Mutations in a nanobody modelled against a DtxR-type helix-turn-helix protein

The target was an HTH DtxR-type domain-containing protein from Eubacteriales, and the starting design was a nanobody of 115 residues, numbered here sequentially along the chain. Every structure and effect described was computed rather than measured.

Target sequence: MKSNESTENYLETILILSKEHPVVRSVDIADYLDFKKSSVSVAMKKLRENNDIEVSDEGYITLTESGFATARMIYERHVLISNWLISIGVDEKIAREDACRVEHALSKESFEIIKEHAKQEHRDIYETSKFEVNSSKIK

Starting design: QVQLVESGGALVQPGGSLRLSCAASGFTLGYDILRWYRQAPGKEREWVAGMDGLTSSTSYEDSVKGRFTISRDDARNTVYLQMNSLKPEDTAVYYCNVLTPKNYWGQGTQVTVSS

Predicted starting complex, target first:
Amino acid sequence: MKSNESTENYLETILILSKEHPVVRSVDIADYLDFKKSSVSVAMKKLRENNDIEVSDEGYITLTESGFATARMIYERHVLISNWLISIGVDEKIAREDACRVEHALSKESFEIIKEHAKQEHRDIYETSKFEVNSSKIK
Amino acid sequence: QVQLVESGGALVQPGGSLRLSCAASGFTLGYDILRWYRQAPGKEREWVAGMDGLTSSTSYEDSVKGRFTISRDDARNTVYLQMNSLKPEDTAVYYCNVLTPKNYWGQGTQVTVSS
């Protein structure tokens, strides 16, 4: 649960920050996650060594193709699972907490089937104007 | 091959409005992250607006909040930036950006706000 989930959480965070920041730096990640700068720095070194991110001379962090694929996968799962749980009556805070746990546990095959069933119901399961990742402090 | 083409830039008076378009070809806009940037002469390119293609949630740089709106039209495979209450400091070349596995940029469209 620890290393794979931790890696996935950092990659997801980089993707989320890319929506609002012209550049993403380690300090932005640390502020977002409320983690120590030193812990984030160690994590970024590992992600770079694994070819999931690139870091420019200025310290700007970008996702590689593999890092982006992972980040998008986790983010898509988080949004779909959270919104689905909310839509069937789960409290929003609990739904987000549960989504954070479930998003790392599903196989790719299982999630793709869940996604196809969600689309067949003709709901816009991803579109929630209130669904903001900044409320993901529960991670 | 992926191409983004911006259009709609013009000379407009302060207080006026413009709608910029960014037509995508070579791929279909999906759950990508959509962004608009601008660059004034002699300055660095700055982020203006973004849209999460998955959730459709939007975000804006502080100086344009309430005046600018990013949107998309899936039928036309196009991203828009509606700019209202334009000010001289909005004068810049505006760039469309799509983040998929790769960053794609348009060539830019000039917006000039001057009396």

The nanobody sat against a mostly helical surface. In CDR1, Tyr31 lay against target Arg72, Ile33 covered target Leu15 and Lys19, and Arg35 hydrogen-bonded to the backbone of target Ser18. In CDR2, Asp52 engaged target Lys19 and Tyr75, Leu54 rested among target Tyr75, Glu76, Val79 and Tyr126, Thr55 touched target Val79, and Ser59 met target Glu20. In CDR3, Leu99 and Pro101 shared target Phe68, with the proline also reaching target Glu65. Each subsequent design was made from, and compared with, the best so far, termed the incumbent.

1. With Arg35Ser and Thr55Arg, the binder was expected to bind far less tightly. No reliable pose emerged. The pair removed the arginine that had reached the backbone of target Ser18 and put a long, charged side chain where threonine had met the hydrophobic target Val79. Either could have been responsible, and the starting design remained the incumbent.

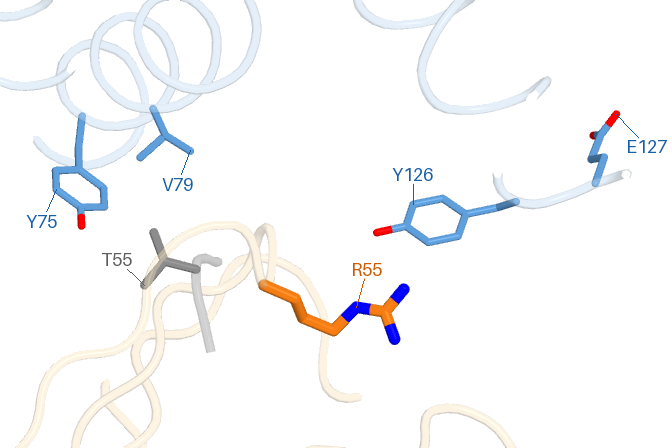
Thr55Arg near target Tyr75, Val79, Tyr126 and Glu127, with the old side chain gray, the new one orange and target residues blue. Each close-up shows one of several predicted models, with close polar atoms joined by dashes; some don't hold up in repeat predictions, and the text doesn't count them.

2. With Ser56Asn and Pro101Ser, predicted binding held roughly steady. In CDR2, the longer asparagine hydrogen-bonded to target Glu127, which serine had only grazed. In CDR3, Ser101 kept target Glu65 and gained target Thr64, but both it and binder Leu99 lost the ring of target Phe68. A polar gain may have offset a hydrophobic loss, and neither mutation was kept.

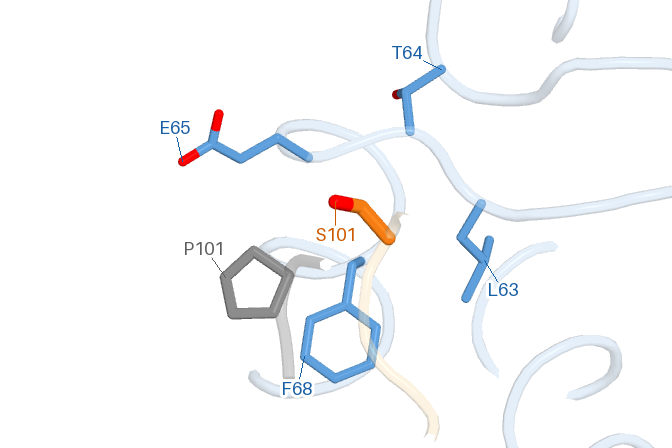
Pro101Ser beside target Thr64, Glu65 and Phe68.

3. Asp32Tyr and Thr55Met seemed to hurt predicted binding severely. Asp32 of CDR1 had been at the edge of target Arg72, and Thr55 against target Val79. Both replacements were bulkier, and tyrosine also removed a negative charge near the arginine. Without a credible pose these effects could not be separated, and the pair was discarded.

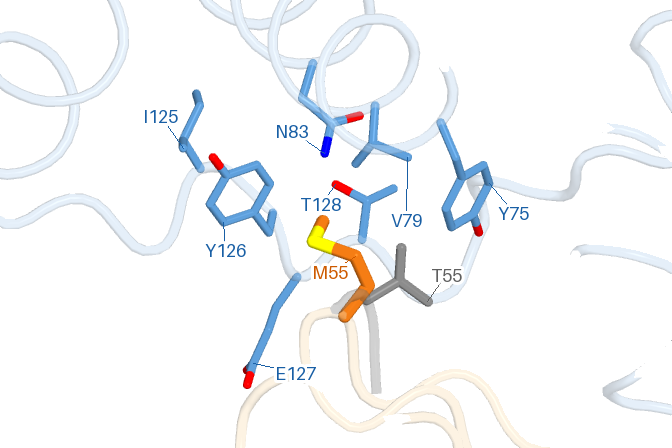
Thr55Met, laid onto the earlier pose, near target Tyr75, Val79, Tyr126 and Thr128.

4. With Asp32Glu and Lys102Asn, the predicted affinity for the target rose. Glutamate, one methylene longer than aspartate, formed a salt bridge with target Arg72, whereas Asn102 in CDR3 gave up the lysine's marginal contact with target Glu65. Binder Leu99 shifted from target Phe68 to Ser18, binder Pro101 gained target Thr64, and binder Tyr31 left target Arg72. The salt bridge was a plausible cause, although it was not isolated. This design became the incumbent.

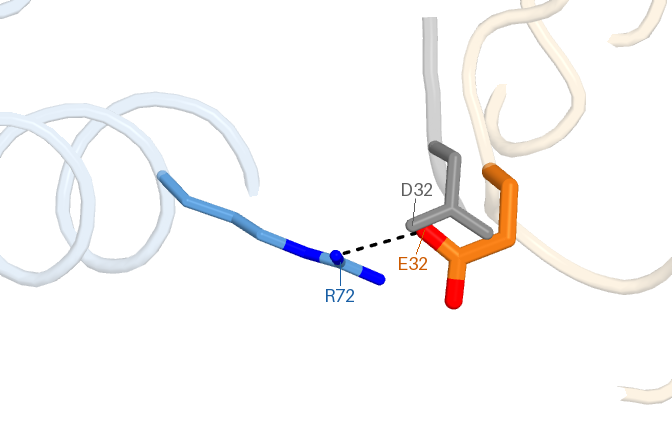
Asp32Glu beside target Arg72.

5. Modelling Tyr31Arg, Ile33His and Asp52Arg suggested much poorer binding. The complex could not be placed with confidence. Tyr31 had by then rested on target Tyr126, Ile33 on target Lys19, and Asp52 had formed a salt bridge with that lysine and a hydrogen bond with target Tyr75. Reversing the charge beside the lysine was a likely liability, but only one of three changes. None was retained.

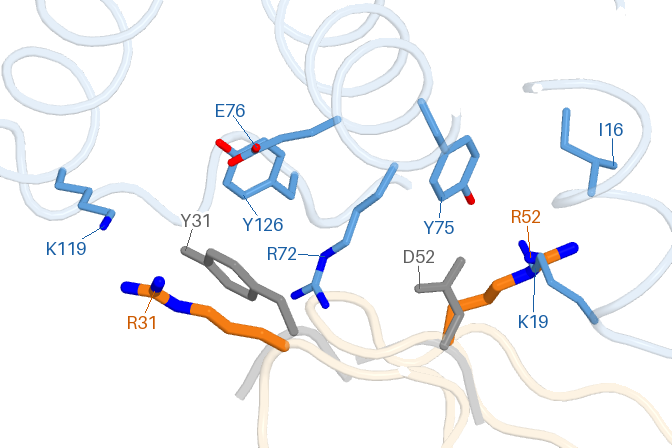
Asp52Arg and Tyr31Arg, laid onto the earlier pose, near target Lys19, Arg72, Tyr75 and Tyr126.

6. With Thr55His and Pro101Leu, the binder was expected to bind much more weakly. Thr55 had fitted against target Val79 and Thr128, and Pro101 against target Thr64, Glu65 and Phe68. Both new side chains demanded more room, and leucine removed proline's constraint on the CDR3 backbone. No dependable pose was available to test either explanation, and the incumbent stood.

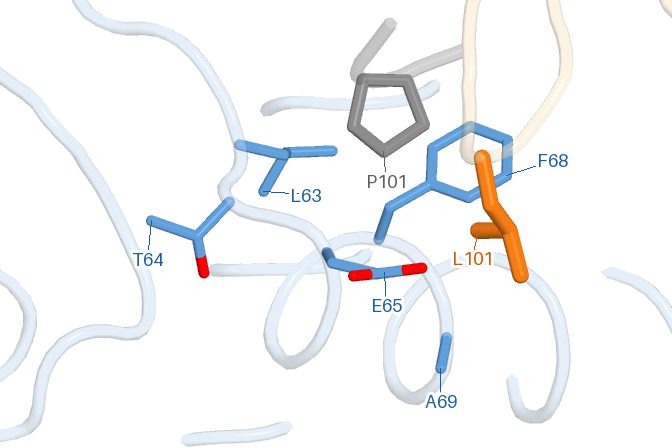
Pro101Leu, laid onto the earlier pose, near target Thr64, Glu65 and Phe68.

7. With Leu54Phe and Ser56Gly, predicted binding weakened sharply. Leu54 had occupied the patch formed by target Tyr75, Glu76, Val79 and Tyr126, while Ser56 had lain against target Glu127. A rigid ring may have fitted that patch badly, or glycine may have loosened CDR2. The pose was too uncertain to decide, and both mutations were dropped.

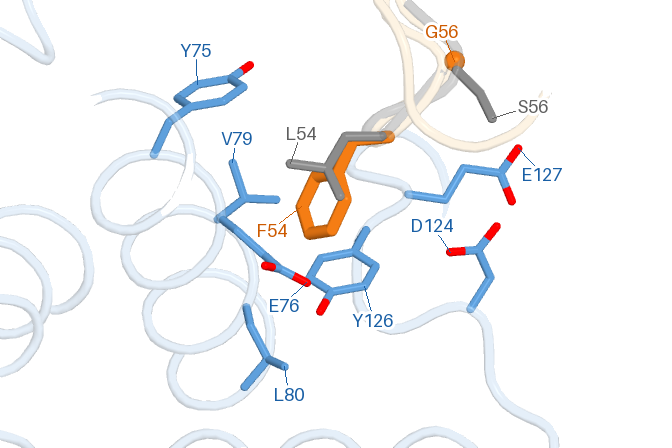
Leu54Phe and Ser56Gly, laid onto the earlier pose, near target Tyr75, Glu76, Val79, Tyr126 and Glu127.

8. Ser56Arg seemed to help predicted binding. Like serine, the arginine lay against target Glu127, and no salt bridge appeared, so the contacts alone did not explain the gain. A positive charge near this acidic residue may have been favorable, which would also fit the lack of net benefit from the design carrying neutral asparagine. Arg56 was carried forward.

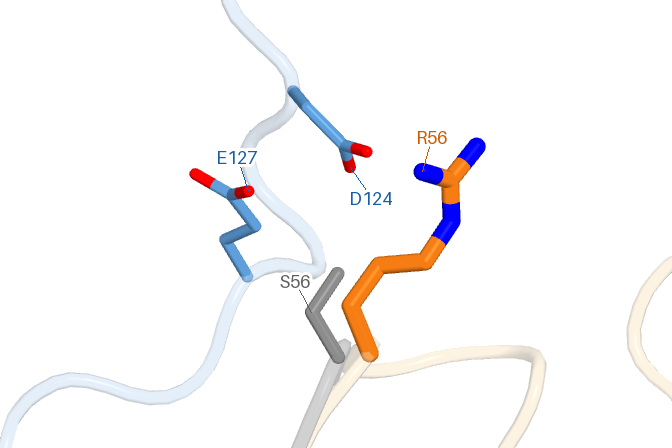
Ser56Arg near target Asp124 and Glu127.

9. With Arg35Lys and Leu99Val, the predicted affinity fell. Lysine preserved the hydrogen bond to the backbone of target Ser18, added another to that of target His21, and touched target Lys19. The shorter Val99, however, only skimmed target Ser18, on which leucine had rested, and target Phe68. Hydrogen bonds from binder Thr55 to target Thr128 and from binder Ser59 to target Glu20 also disappeared. These losses perhaps outweighed the lysine's gains, and the pair was rejected.

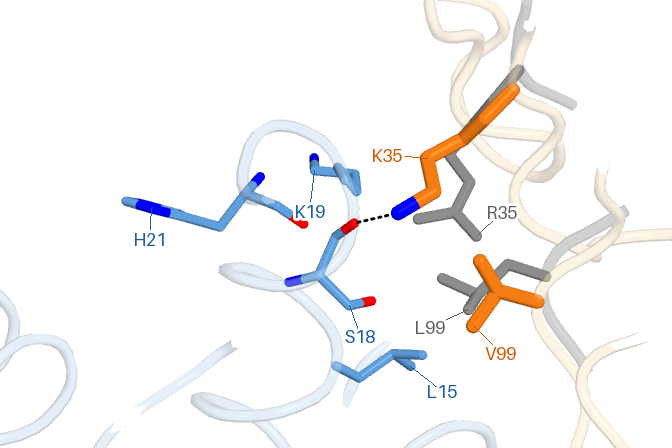
Arg35Lys and Leu99Val near target Leu15, Ser18, Lys19 and His21.

10. Modelling Ser59Ile suggested poorer binding. Isoleucine still touched target Glu20 but could not reproduce serine's hydrogen bond to it. Binder Leu99 also lost target Ser18, and binder Pro101 lost target Thr64. A bulky, branched hydrocarbon beside the carboxylate may therefore have displaced the binder enough to affect CDR3. The incumbent was unchanged.

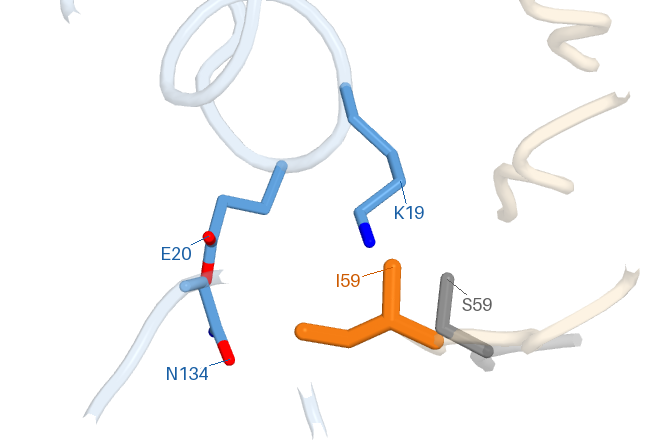
Ser59Ile near target Lys19, Glu20 and Asn134.

11. With Thr55Val, Pro101Thr and Asn103Gly, the binder was expected to bind far less tightly. No trustworthy pose was obtained. Thr55 had touched target Val79 and held target Thr128 through hydrogen bonds, one of them between backbones; valine offered a similar shape without the hydroxyl. Pro101 had covered target Thr64, Glu65 and Phe68, whereas Asn103 had no consistent partner. Both CDR3 mutations could have increased flexibility, so the hydroxyl could not be singled out. All three were discarded.

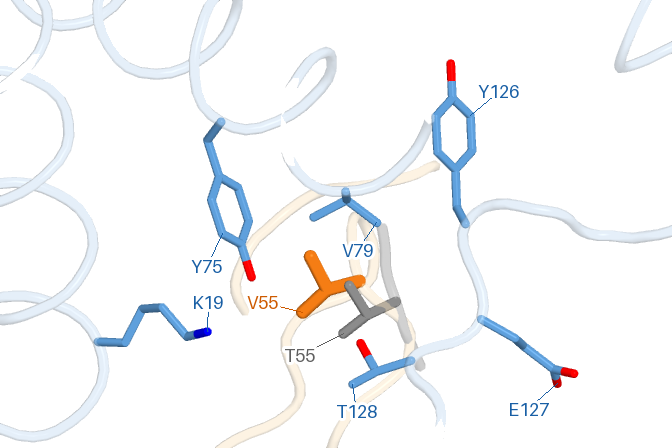
Thr55Val, laid onto the earlier pose, near target Tyr75, Val79, Glu127 and Thr128.

12. With Asp52Gly, predicted binding weakened drastically. This single mutation sufficed to leave the complex without a convincing pose. The aspartate had linked two parts of the target, through a salt bridge to Lys19 and a hydrogen bond to Tyr75. Glycine could supply neither, which pointed to this carboxylate as an anchor, although added loop flexibility may have contributed. Asp52 was retained.

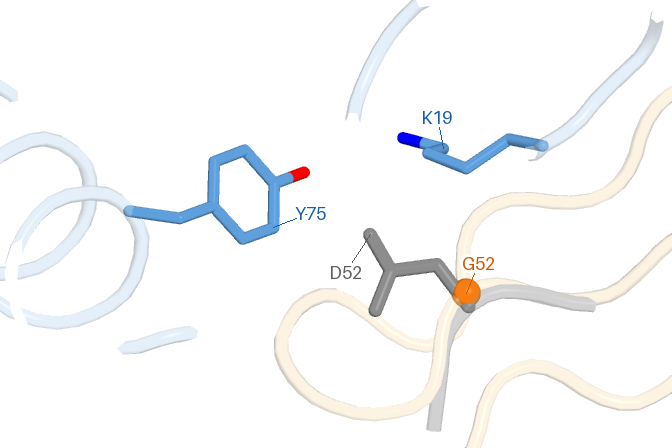
Asp52Gly, laid onto the earlier pose, beside target Lys19 and Tyr75.

13. Arg35Phe and Ser59Gly seemed to help predicted binding. Phe35 exchanged the hydrogen bond to the backbone of target Ser18 for packing against target Lys19, removing a positive charge from beside that lysine. Gly59 gave up the bond to target Glu20 and just reached target Phe131. Binder Trp47 and Asp52 now also met that ring, and binder Ser57 bonded to the backbone of target Lys130, although binder Ile33 lost target Leu15. Glycine may have made room for these contacts, but neither mutation was tested alone. The pair entered the incumbent.

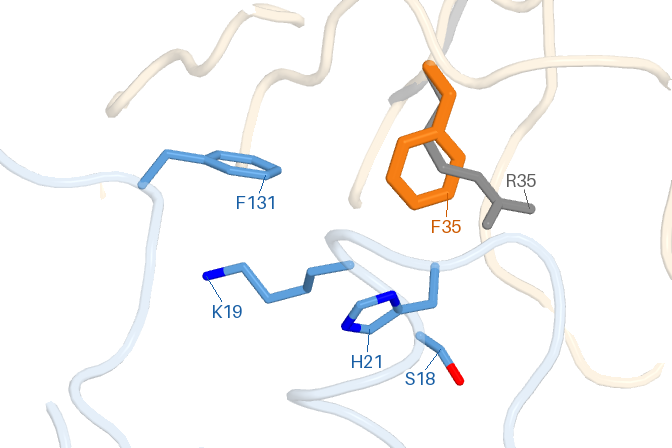
Arg35Phe near target Ser18, Lys19, His21 and Phe131.

14. With Tyr31Asp, Phe35Ser and Gly59Pro, the predicted affinity rose. Asp31 traded tyrosine's contact with target Tyr126 for a backbone hydrogen bond with target Arg72, Ser35 bonded to the backbone of target Lys19, and Pro59 brushed target Glu20. Framework Tyr37 gained packing and a hydrogen bond at target His21, and binder Leu99 reached target Lys19. The binder's Glu32 salt bridge and its contacts with target Phe131 were lost. The smaller residue at binder position 35 may have allowed a closer approach, though credit could not be divided. All three were kept, and Ser35, present in design 1, was evidently acceptable in this setting.

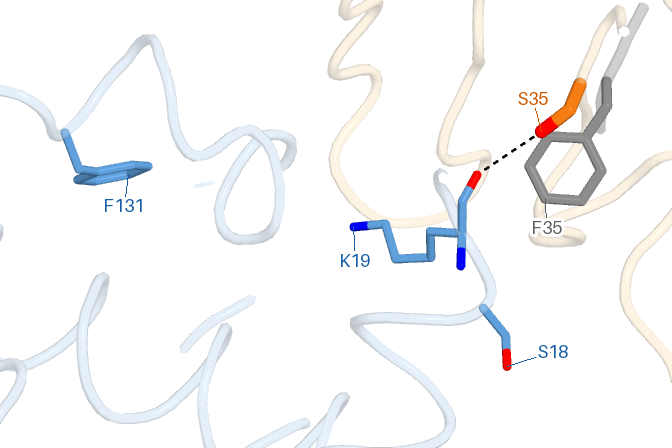
Phe35Ser near target Ser18, Lys19 and Phe131.

15. Modelling Ser35Thr suggested much poorer binding. Although threonine retained a hydroxyl, it lost the hydrogen bond to the backbone of target Lys19 and scarcely touched that residue. Since larger side chains had been accommodated here in earlier designs, size alone was an unlikely cause. More probably, the branching methyl group hindered the geometry this arrangement required. Serine stayed.

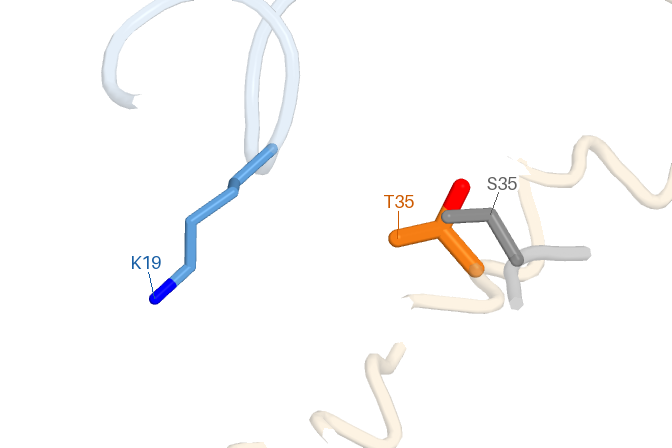
Ser35Thr beside target Lys19.

16. With Ile33Val and Asp52Asn, the binder was expected to bind much less tightly. No secure pose was found. Valine shortened a side chain that had rested on target Lys19, while asparagine kept aspartate's shape but lacked the charge for the salt bridge to it. The outcome agreed with a need for that charge, although valine's share remained unknown. Neither mutation was adopted.

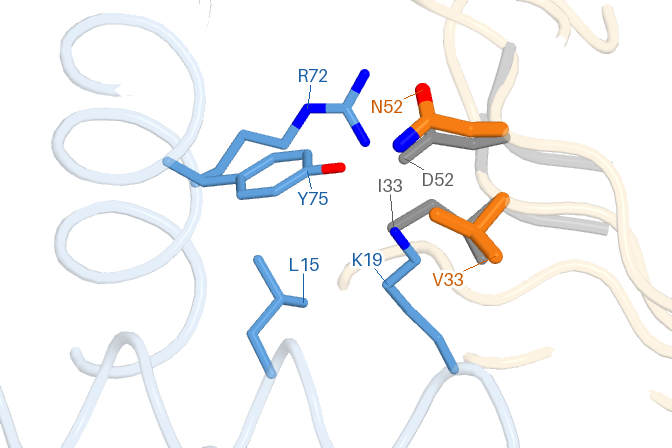
Asp52Asn and Ile33Val, laid onto the earlier pose, near target Leu15, Lys19, Arg72 and Tyr75.

The best overall was design 14, which had a confidently modelled interface and was predicted to bind far better than the starting design. It differed from the start by Tyr31Asp, Asp32Glu, Arg35Ser, Ser56Arg, Ser59Pro and Lys102Asn.

Final design: QVQLVESGGALVQPGGSLRLSCAASGFTLGDEILSWYRQAPGKEREWVAGMDGLTRSTPYEDSVKGRFTISRDDARNTVYLQMNSLKPEDTAVYYCNVLTPNNYWGQGTQVTVSS

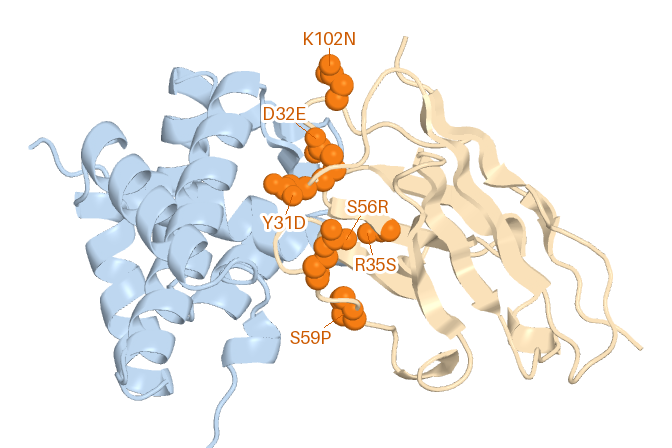
The final complex, with the target pale blue, the binder pale orange and side chains that differ from the start shown as orange spheres.

The predictions favored a binder organized around target Lys19. They called for aspartate at binder position 52, bridging that lysine and target Tyr75, and, in the final arrangement, serine at 35 to bond with the lysine's backbone. Binder Ile33 and Leu99 supplied hydrophobic packing on the same residue, with framework Tyr37 and Trp47 holding the target from Lys19 to Pro22. Arginine was favored at binder position 56, beside target Glu127. Acidic residues at binder positions 31 and 32, near target Arg72, appeared in improved designs, but only alongside other mutations.

The predictions also favored leaving binder Leu54 and Thr55 against the patch around target Tyr75 and Val79, and binder Pro101 against target Glu65 and Phe68. These were not varied alone, but every design altering 54 or 55 fared far worse, while a design with serine at 101 held level. The clearest changes to avoid in the binder were removal of the Asp52 side chain, threonine in place of Ser35, and isoleucine at 59, where the more compact serine, glycine and proline were all accommodated.